Engineer: The target is a SnoaL-like polyketide cyclase from Burkholderia: MEDTMIAVVRSLYTDVFDTGNCPAVNNHYHDDAVCHFNGKDLSVESLKSSMRDFVAAHSDIRTTIESVFASGDRTFARLVRDVTEKESGRSRRINIMVEKRFVGDKVKELWFMVDDDQYRNTWAR

The starting antibody Fv, with VH and VL each numbered sequentially, is: VH: QVQLVQSGAEVKKPGSSVKVSCKASGGSFSNFALSWVRQAPGQGLEYLGWIVARNGNTKYNEKFKGRVTITADKSTSTAYMELSSLRSEDTAVYYCARLTSGYYDDNDRDYWGQGTMVTVSS VL: DVVMTQSPLSLPVTLGQPASISCRSSQSLENFWRGNVLYWFQQRPGQSPRRLIYKASNRDSGVPDRFSGSGSGTDFTLKISRVEAEDVGVYYCMQNLQGRYTFGQGTKLEIK

Predicted complex (target, then binder):
């Protein structure tokens, strides 16, 4: 159970985000899953839309899982995502914390924290 | 102070091409999208595309796909927009502009060229 | 592409009175990482456009505080608390959801 959830988490970042294979999200999320972003509720469709926009706007997307563990029906991950923004050519590093709750082998709810403001001053030339 | 200076007005026949230049000075040229926006007489603004000179990345308005080509020369800090197969409805003022600082950072001020009038007539 | 619809298209205003311009998008402009990717531009007669507001509500440096932006999702508003003579011109909203910008039709503000 816990090893299966961790494998899903690893697959999401290597198979979906880093490759831009956004349709693969459907394999891992319940249709009615809810995303919490810094206290804001988003549907799975809003999450998918934002992922498409993000993948379209960036190149060299690489996610590193700094830590991941599971307990009961939940996973917790600390991620670092390195990207290059197409519109500016600038590179940046994004720190991410995410908790996921599973029902069966799919994500039913997640809490996603991203520190966007710390990266405004870390520009690549 | 960032300045964008465009080439002069042009009169063209239908079916021909036009190439408008935009020379940047007073700031970074290569690290921001330089966009092209047009405005037909008495009409609103219409985006054509942008280029980032540092890496050659472009993005185009699909309406103009196949007709518009945007390029940049880092050594002269100059961007170019070429529009082919001209029609009378392409008559407009063409602006180059830095509209945003990028996907993530919009805090920097926008900058616009003075505009280049392109007239397409028989 | 995302369609941007402004109202009114013509806005005569008495000096010193407030003005309000509406912009509606065909899709939500809310983005997970960037907030609302909606921008307001002003074009004075005979001049190039100038950005006033970025990301729906943030005033650019040097823009008078009588200008304010608000809204989210699909409905946005630009307000001028007290119109001055220098505010005459055309106002445009623009979206940047995926770097393929589209503009509203424009709202012509005139002093009556």
């Amino acid at each position: 159970m816990e090893d299966t959830m961790i494998a899903v988490v690893r697959s999401l970042y290597t198979d979906v985000f880093d490759t831009g294979n956004c349709p693969a999200v459907n394999n891992h999320y319940h249709d009615d899953a809810v995303c919490h972003f810094n206290g804001k509720d988003l549907s799975v469709e809003s999450l998918k839309s934002s992922m498409r926009d993000f993948v379209a706007a960036h190149s060299d997307i690489r996610t590193t899982i700094e830590s991941v563990f599971a307990s009961g029906d939940r996973t917790f991950a600390r991620l670092v995502r390195d990207v290059t923004e197409k519109e500016s050519g600038r590179s940046r590093r994004i720190n991410i914390m995410v908790e996921k709750r599973f029902v069966g082998d799919k994500v039913k709810e997640l809490w996603f924290m991203v520190d966007d403001d710390q990266y405004r001053n870390t520009w690549a030339r | 102070q960032v300045q964008l200076v465009q080439s002069g007005a042009e009169v063209k026949k239908p079916g021909s091409s036009v190439k408008v230049s935009c020379k940047a000075s007073g700031g970074s040229f290569s690290n921001f999208a330089l966009s092209w926006v047009r405005q037909a007489p008495g009409q609103g603004l219409e985006y054509l595309g942008w280029i980032v000179a540092r890496n050659g990345n472009t993005k185009y308005n699909e309406k103009f796909k196949g007709r518009v080509t945007i390029t940049a020369d880092k050594s002269t800090s100059t961007a170019y927009m070429e529009l082919s197969s001209l029609r009378s409805e392409d008559t407009a003022v063409y602006y180059c502009a830095r509209l945003t600082s990028g996907y993530y950072d919009d805090n920097d001020r926008d900058y616009w060229g003075q505009g280049t009038m392109v007239t397409v007539s028989s | 592409d995302v369609v941007m619809t402004q109202s009114p298209l013509s806005l005569p205003v008495t000096l010193g009175q407030p003005a309000s311009i509406s912009c509606r998008s065909s899709q939500s402009l809310e983005n997970f990482w960037r907030g609302n990717v909606l921008y307001w531009f002003q074009q004075r007669p005979g001049q190039s456009p100038r950005r006033l507001i970025y990301k729906a509500s943030n005033r650019d440096s040097g823009v008078p505080d009588r200008f304010s932006g608000s809204g989210s999702g699909t409905d946005f508003t630009l307000k001028i608390s007290r119109v001055e003579a220098e505010d005459v011109g055309v106002y445009y909203c623009m979206q940047n959801l995926q770097g393929r910008y589209t503009f509203g039709q424009g709202t012509k503000l005139e002093i009556k």

Analyst: Every structure and binding outcome here is computed rather than measured.

Engineer: Is the mutant with VH Trp50→Arg and VL Phe32→His predicted to be the better binder?

Analyst: No, predicted far worse. At the start, VH Trp50 rests against target Glu87, and VL Phe32 nestles among target Cys35, Phe37, Leu42, Ser50 and Phe112. The mutant has no reliable pose. Histidine may suit that greasy patch poorly, but either mutation could be responsible.

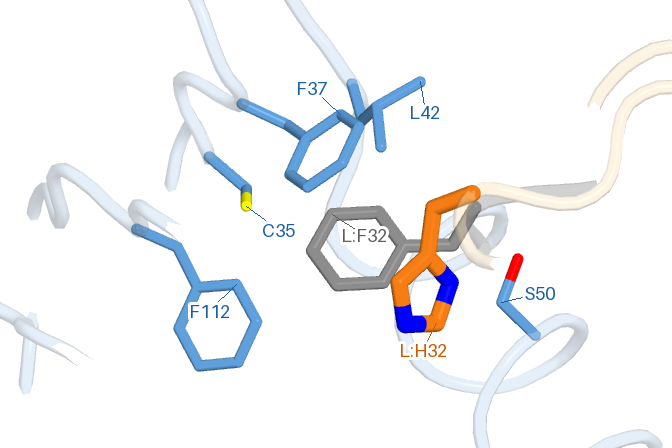
VL Phe32→His overlaid on the earlier pose near target Phe37, Leu42 and Phe112, with the old side chain gray, the new orange and target residues blue. Here and below, any dashes link polar atoms that lie close in one sampled model; some don't hold up in repeat predictions, and the text doesn't count them.

Engineer: Compared with the working design, do VL Asn31→Thr and VL Gly99→Met improve binding?

Analyst: Yes, predicted binding improves, and both are kept. VL position 31 gives up a hydrogen bond to target Asp53, but VL Met99 reaches target Ala57 and Glu87, where glycine made no steady contact. VL Trp33, Leu97 and Gln98 also gain contacts. The added packing may outweigh the lost bond, though neither mutation is isolated.

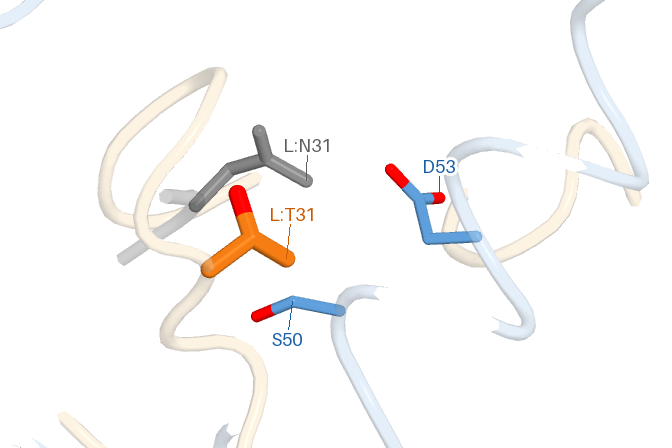
VL Asn31→Thr beside target Ser50 and Asp53.

Engineer: Suppose VH Arg54→Gly and VL Arg34→Leu were present. Would this be a poorer binder?

Analyst: Yes, a far poorer one is predicted. VH Arg54 touches target Gly89, and VL Arg34 forms a salt bridge with target Asp53. Without them, the antibody cannot be placed with confidence.

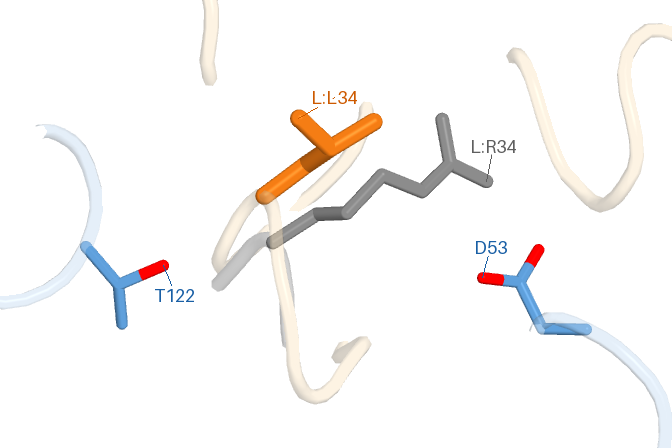
VL Arg34→Leu overlaid on the earlier pose, with target Asp53 and Thr122.

Engineer: How does VL Arg34→Gln alone change affinity?

Analyst: It probably lowers it sharply, by the prediction. No dependable pose emerges. Glutamine is polar but neutral, which suggests that the positive charge facing target Asp53 matters.

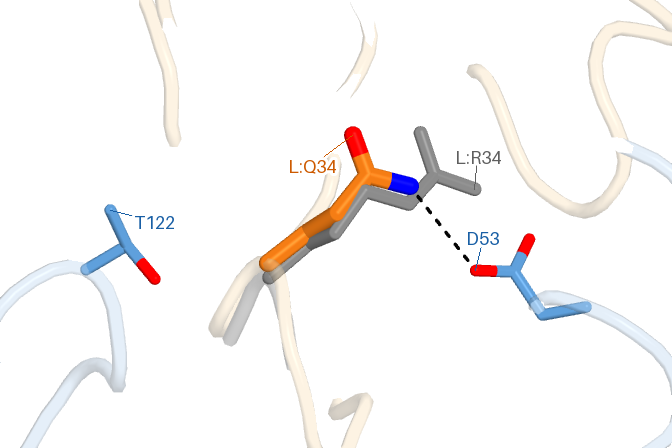
VL Arg34→Gln with target Asp53 and Thr122.

Engineer: Sort VL Lys55→Glu: stronger binder, weaker binder or no change?

Analyst: A much weaker predicted binder. The lysine only grazes target Thr122, and the mutant's placement is uncertain, so the contacts don't explain the drop.

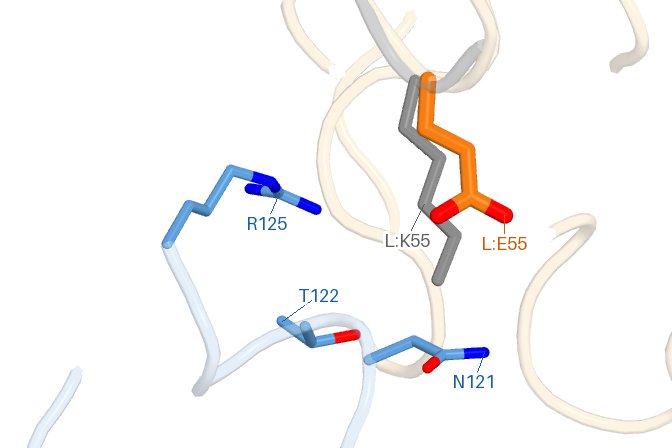
VL Lys55→Glu overlaid on the earlier pose, with target Asn121, Thr122 and Arg125.

Engineer: Is VL Phe32→Asn predicted to bind better?

Analyst: No, predicted far worse. The ring sits against target Phe37, Leu42, Leu47 and Ser50, and no convincing pose survives its replacement. A small polar amide probably cannot fill this largely hydrophobic site.

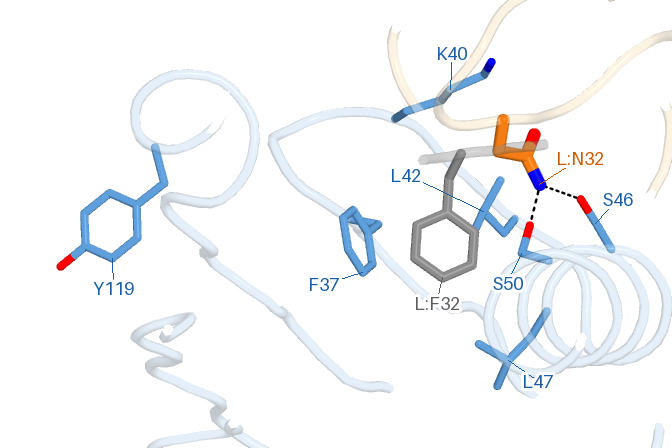
VL Phe32→Asn among target Phe37, Leu42, Leu47 and Ser50.

Engineer: Against the working design, does VL Leu97→Asp improve binding?

Analyst: No, predicted binding declines steeply. The leucine lies against target Asp53. The mutant gives no trustworthy pose, but two neighboring carboxylates would plausibly repel each other.

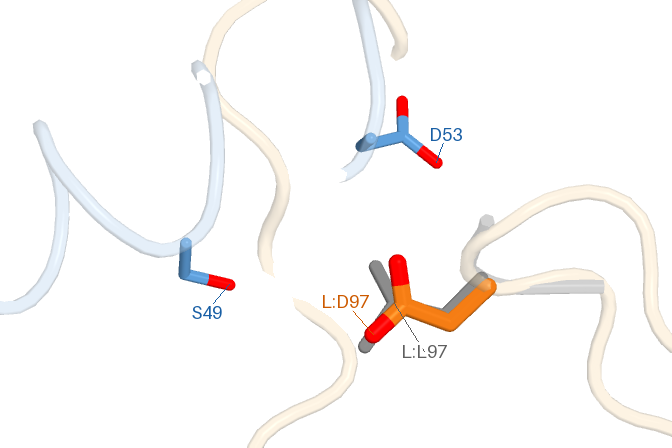
VL Leu97→Asp overlaid on the earlier pose, with target Ser49 and Asp53.

Engineer: With VL Arg34→Tyr, would the antibody be a poorer binder?

Analyst: Yes, predicted far poorer, with no settled pose. Like leucine and glutamine, tyrosine cannot form the salt bridge to target Asp53, so bulk seems no substitute for charge.

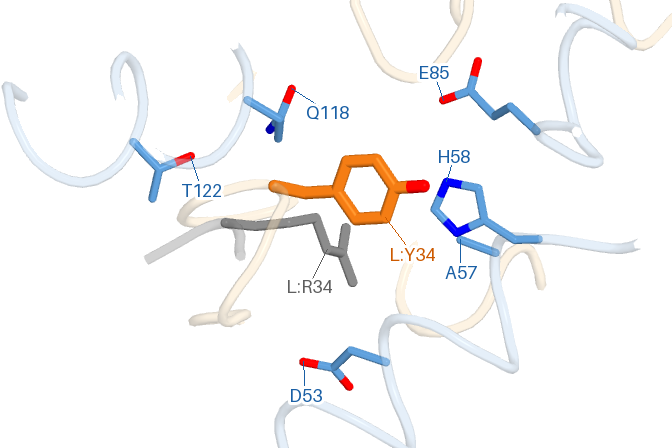
VL Arg34→Tyr near target Asp53, Ala57 and His58.

Engineer: What does VL Gln98→Glu do to affinity?

Analyst: It is expected to raise it, and joins the working design. Glutamine touches target Arg52, Asp53 and Ala56. Glutamate keeps the backbone hydrogen bond to Asp53 and adds a salt bridge with Arg52. The two side chains are nearly the same shape, so charge is the likely reason.

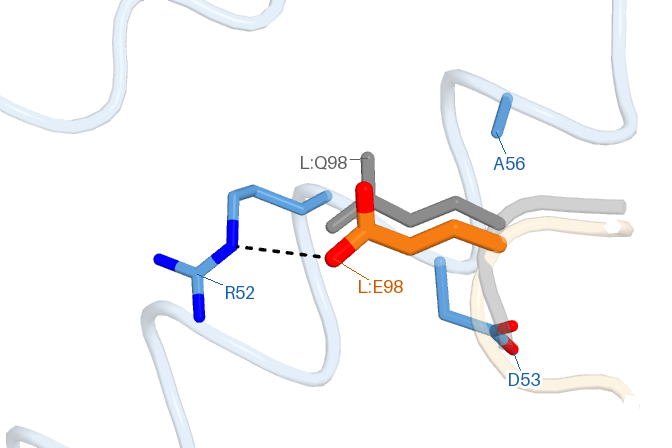
VL Gln98→Glu with target Arg52, Asp53 and Ala56.

Engineer: Where does VH Asn57→Glu fall: stronger, weaker or unchanged?

Analyst: Stronger, as modelled, and it is carried forward. The asparagine has no steady contact in the working design, whereas the longer, charged glutamate forms a salt bridge with target Lys86. The pose also shifts: VH Ala33 and Trp50 engage that lysine, while VH Tyr103 leaves target Asp53. The gain may therefore involve more than one ion pair.

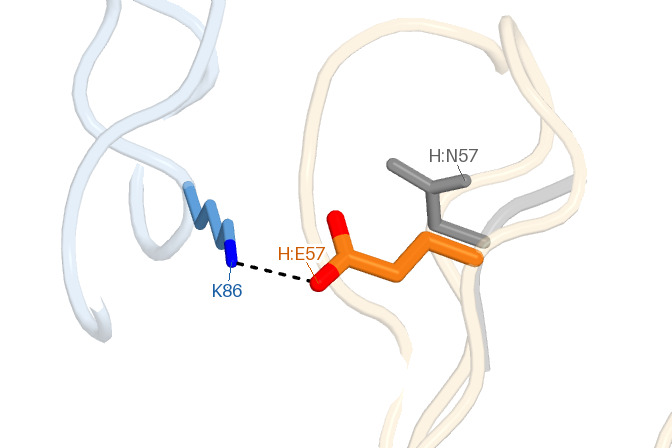
VH Asn57→Glu beside target Lys86, with the old binder overlaid on the new pose.

Engineer: Is the mutant with VH Ala33→Leu and VH Tyr103→Ile predicted to be better?

Analyst: Yes, predicted better, and both stay. VH position 33 trades a backbone hydrogen bond with target Lys86 for packing against Lys86 and Glu87. Where VH Tyr103 touches target Gln118 and Asn121, isoleucine meets target Glu85, Arg90, Asp117 and Asn121, with a backbone hydrogen bond to Glu85. Aliphatic groups may fit the carbon stems of these polar residues, but the credit cannot be divided.

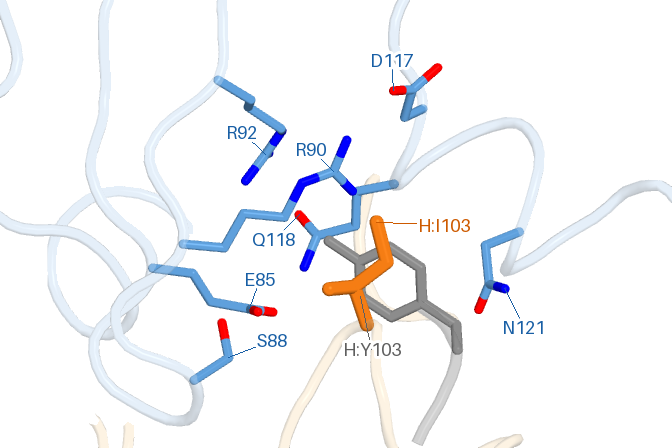
VH Tyr103→Ile among target Glu85, Arg90, Asp117 and Asn121.

Engineer: Do VH Leu33→Tyr and VH Ser101→Val improve on the working design?

Analyst: No, computed binding declines. Tyrosine touches target Lys86 and Glu87 as leucine does, and VH position 101 stays marginal. Elsewhere, VH Glu57 loses its packing against target Lys86, and VL Trp33 its hydrogen bond to target Asp116, so the cost may be indirect.

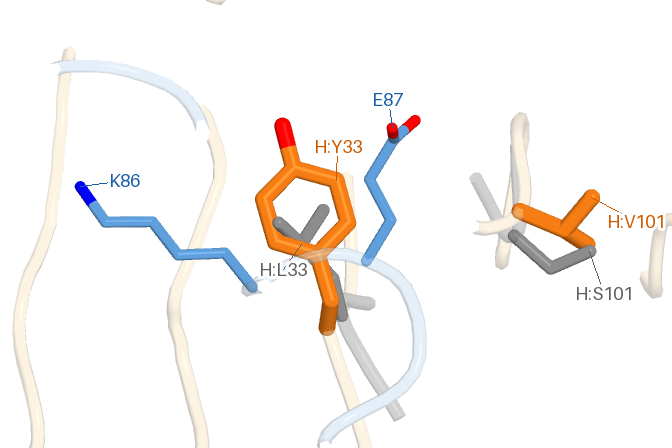
VH Leu33→Tyr and VH Ser101→Val with target Lys86 and Glu87.

Engineer: Suppose VH Gly102→His and VL Trp33→Asn were present. Would binding be poorer?

Analyst: Yes, predicted poorer. The histidine gains a hydrogen bond to target Gln118. However, the tryptophan contacts target Phe54, Phe112, Asp116 and Thr122, and asparagine retains only Phe54. Neighboring VL Phe32 sheds contacts too. Losing the large ring is a plausible cause, though not an isolated one.

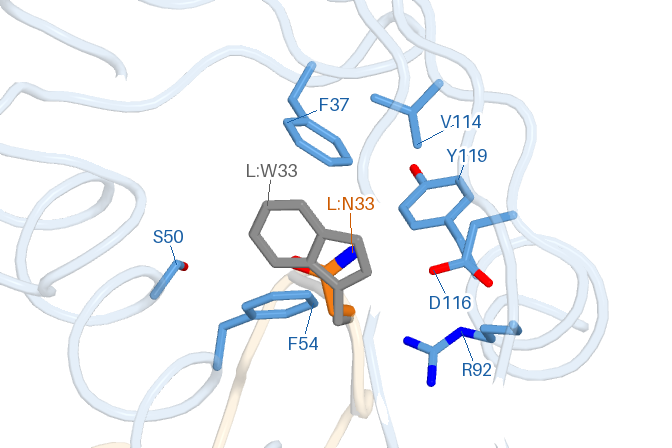
VL Trp33→Asn near target Phe54, Val114 and Asp116.

Engineer: How do VH Tyr104→Asp and VL Asn96→Ser change affinity?

Analyst: They probably lower it, as modelled. The tyrosine lies against target Ser88 and Arg90, while aspartate only brushes Arg90. The serine also lacks the asparagine's hydrogen bond to target Glu87.

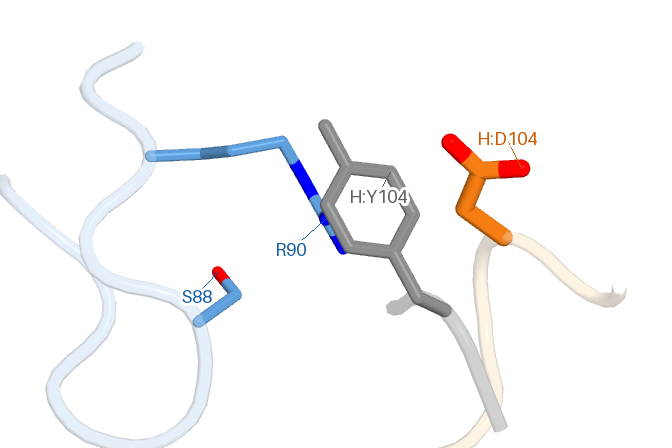
VH Tyr104→Asp with target Ser88 and Arg90.

Engineer: And VH Tyr104→Asp alone: stronger, weaker or no change?

Analyst: Weaker in the prediction, so this mutation is enough to hurt. Packing against target Ser88 and Arg90 fades again, even as VH Asp108 gains a salt bridge with that arginine. A broad ring seems to serve better here than a short side chain of opposite charge.

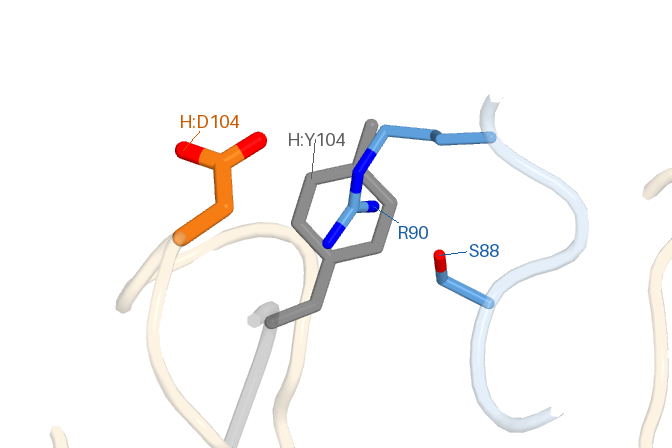
VH Tyr104→Asp as a single mutation, beside target Ser88 and Arg90.

Engineer: Is the mutant with VL Glu30→Met and VL Trp33→Ser predicted to bind better?

Analyst: No, predicted worse. Methionine preserves the contact with target Trp123. Serine touches target Phe54 and Tyr119, but loses Phe112 and the hydrogen bonds to Asp116 and Thr122. That again points to the tryptophan, although its replacement again comes paired.

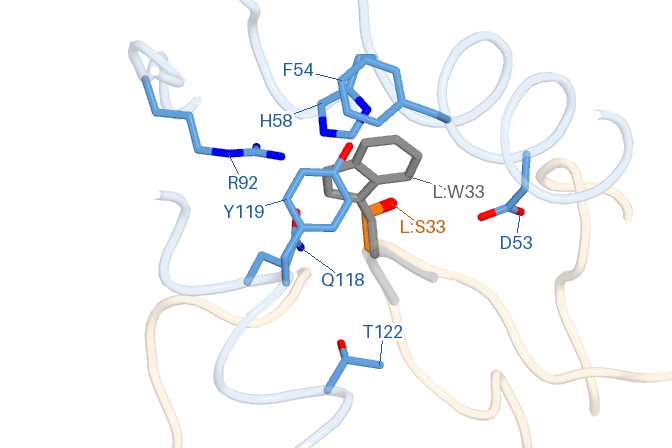
VL Trp33→Ser near target Phe54, Tyr119 and Thr122.

Engineer: Compared with the working design, do VH Asn31→Thr and VH Arg54→Lys improve binding?

Analyst: No, predicted binding is on a par, and neither is kept. Old and new side chains only skim the area around target Gly89, which may be why these mild changes are tolerated.

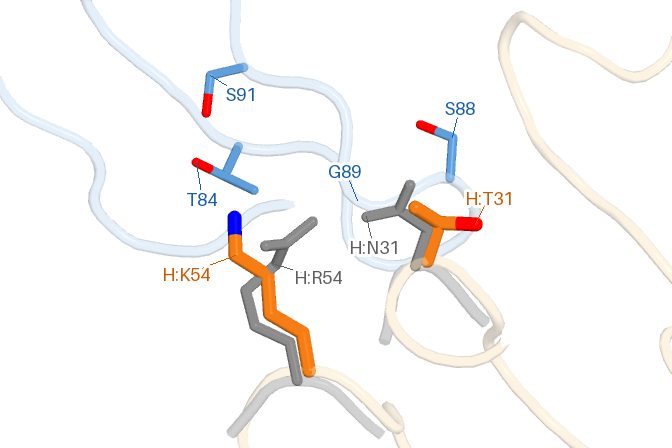
VH Asn31→Thr and VH Arg54→Lys with target Thr84, Ser88, Gly89 and Ser91.

Engineer: Which design ranks best overall?

Analyst: The one carrying VH Ala33→Leu, Asn57→Glu and Tyr103→Ile with VL Asn31→Thr, Gln98→Glu and Gly99→Met. It is predicted to bind far better than the start, with a confidently modelled interface.

Its sequence is: VH: QVQLVQSGAEVKKPGSSVKVSCKASGGSFSNFLLSWVRQAPGQGLEYLGWIVARNGETKYNEKFKGRVTITADKSTSTAYMELSSLRSEDTAVYYCARLTSGIYDDNDRDYWGQGTMVTVSS VL: DVVMTQSPLSLPVTLGQPASISCRSSQSLETFWRGNVLYWFQQRPGQSPRRLIYKASNRDSGVPDRFSGSGSGTDFTLKISRVEAEDVGVYYCMQNLEMRYTFGQGTKLEIK

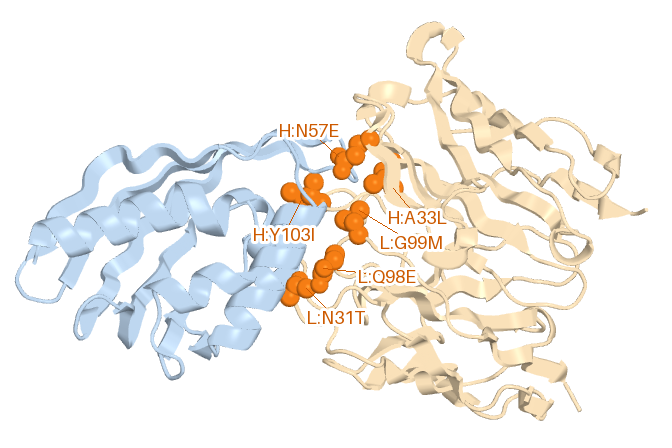
The whole final complex, target pale blue and binder pale orange, with side chains that differ from the start as orange spheres.

Engineer: What does this target want from a binder?

Analyst: The predictions favor large aromatics at VL 32 and 33, against target Phe37, Phe54, Phe112 and Val114. Around them, they favor matched charges: VL Arg34 with target Asp53 and Glu87, VL Glu98 with target Arg52, and VH Glu57 with target Lys86. Further packing comes from VH Tyr104 and VL Leu97, along with the hydrophobic VH Leu33, VH Ile103 and VL Met99, although support for those three rests on paired mutations.

They disfavor small polar replacements for the two VL aromatics, a neutral residue at VL 34, and acids at VL 55, VL 97 or VH 104. An added negative charge appears to help where it forms its own salt bridge without sacrificing much packing.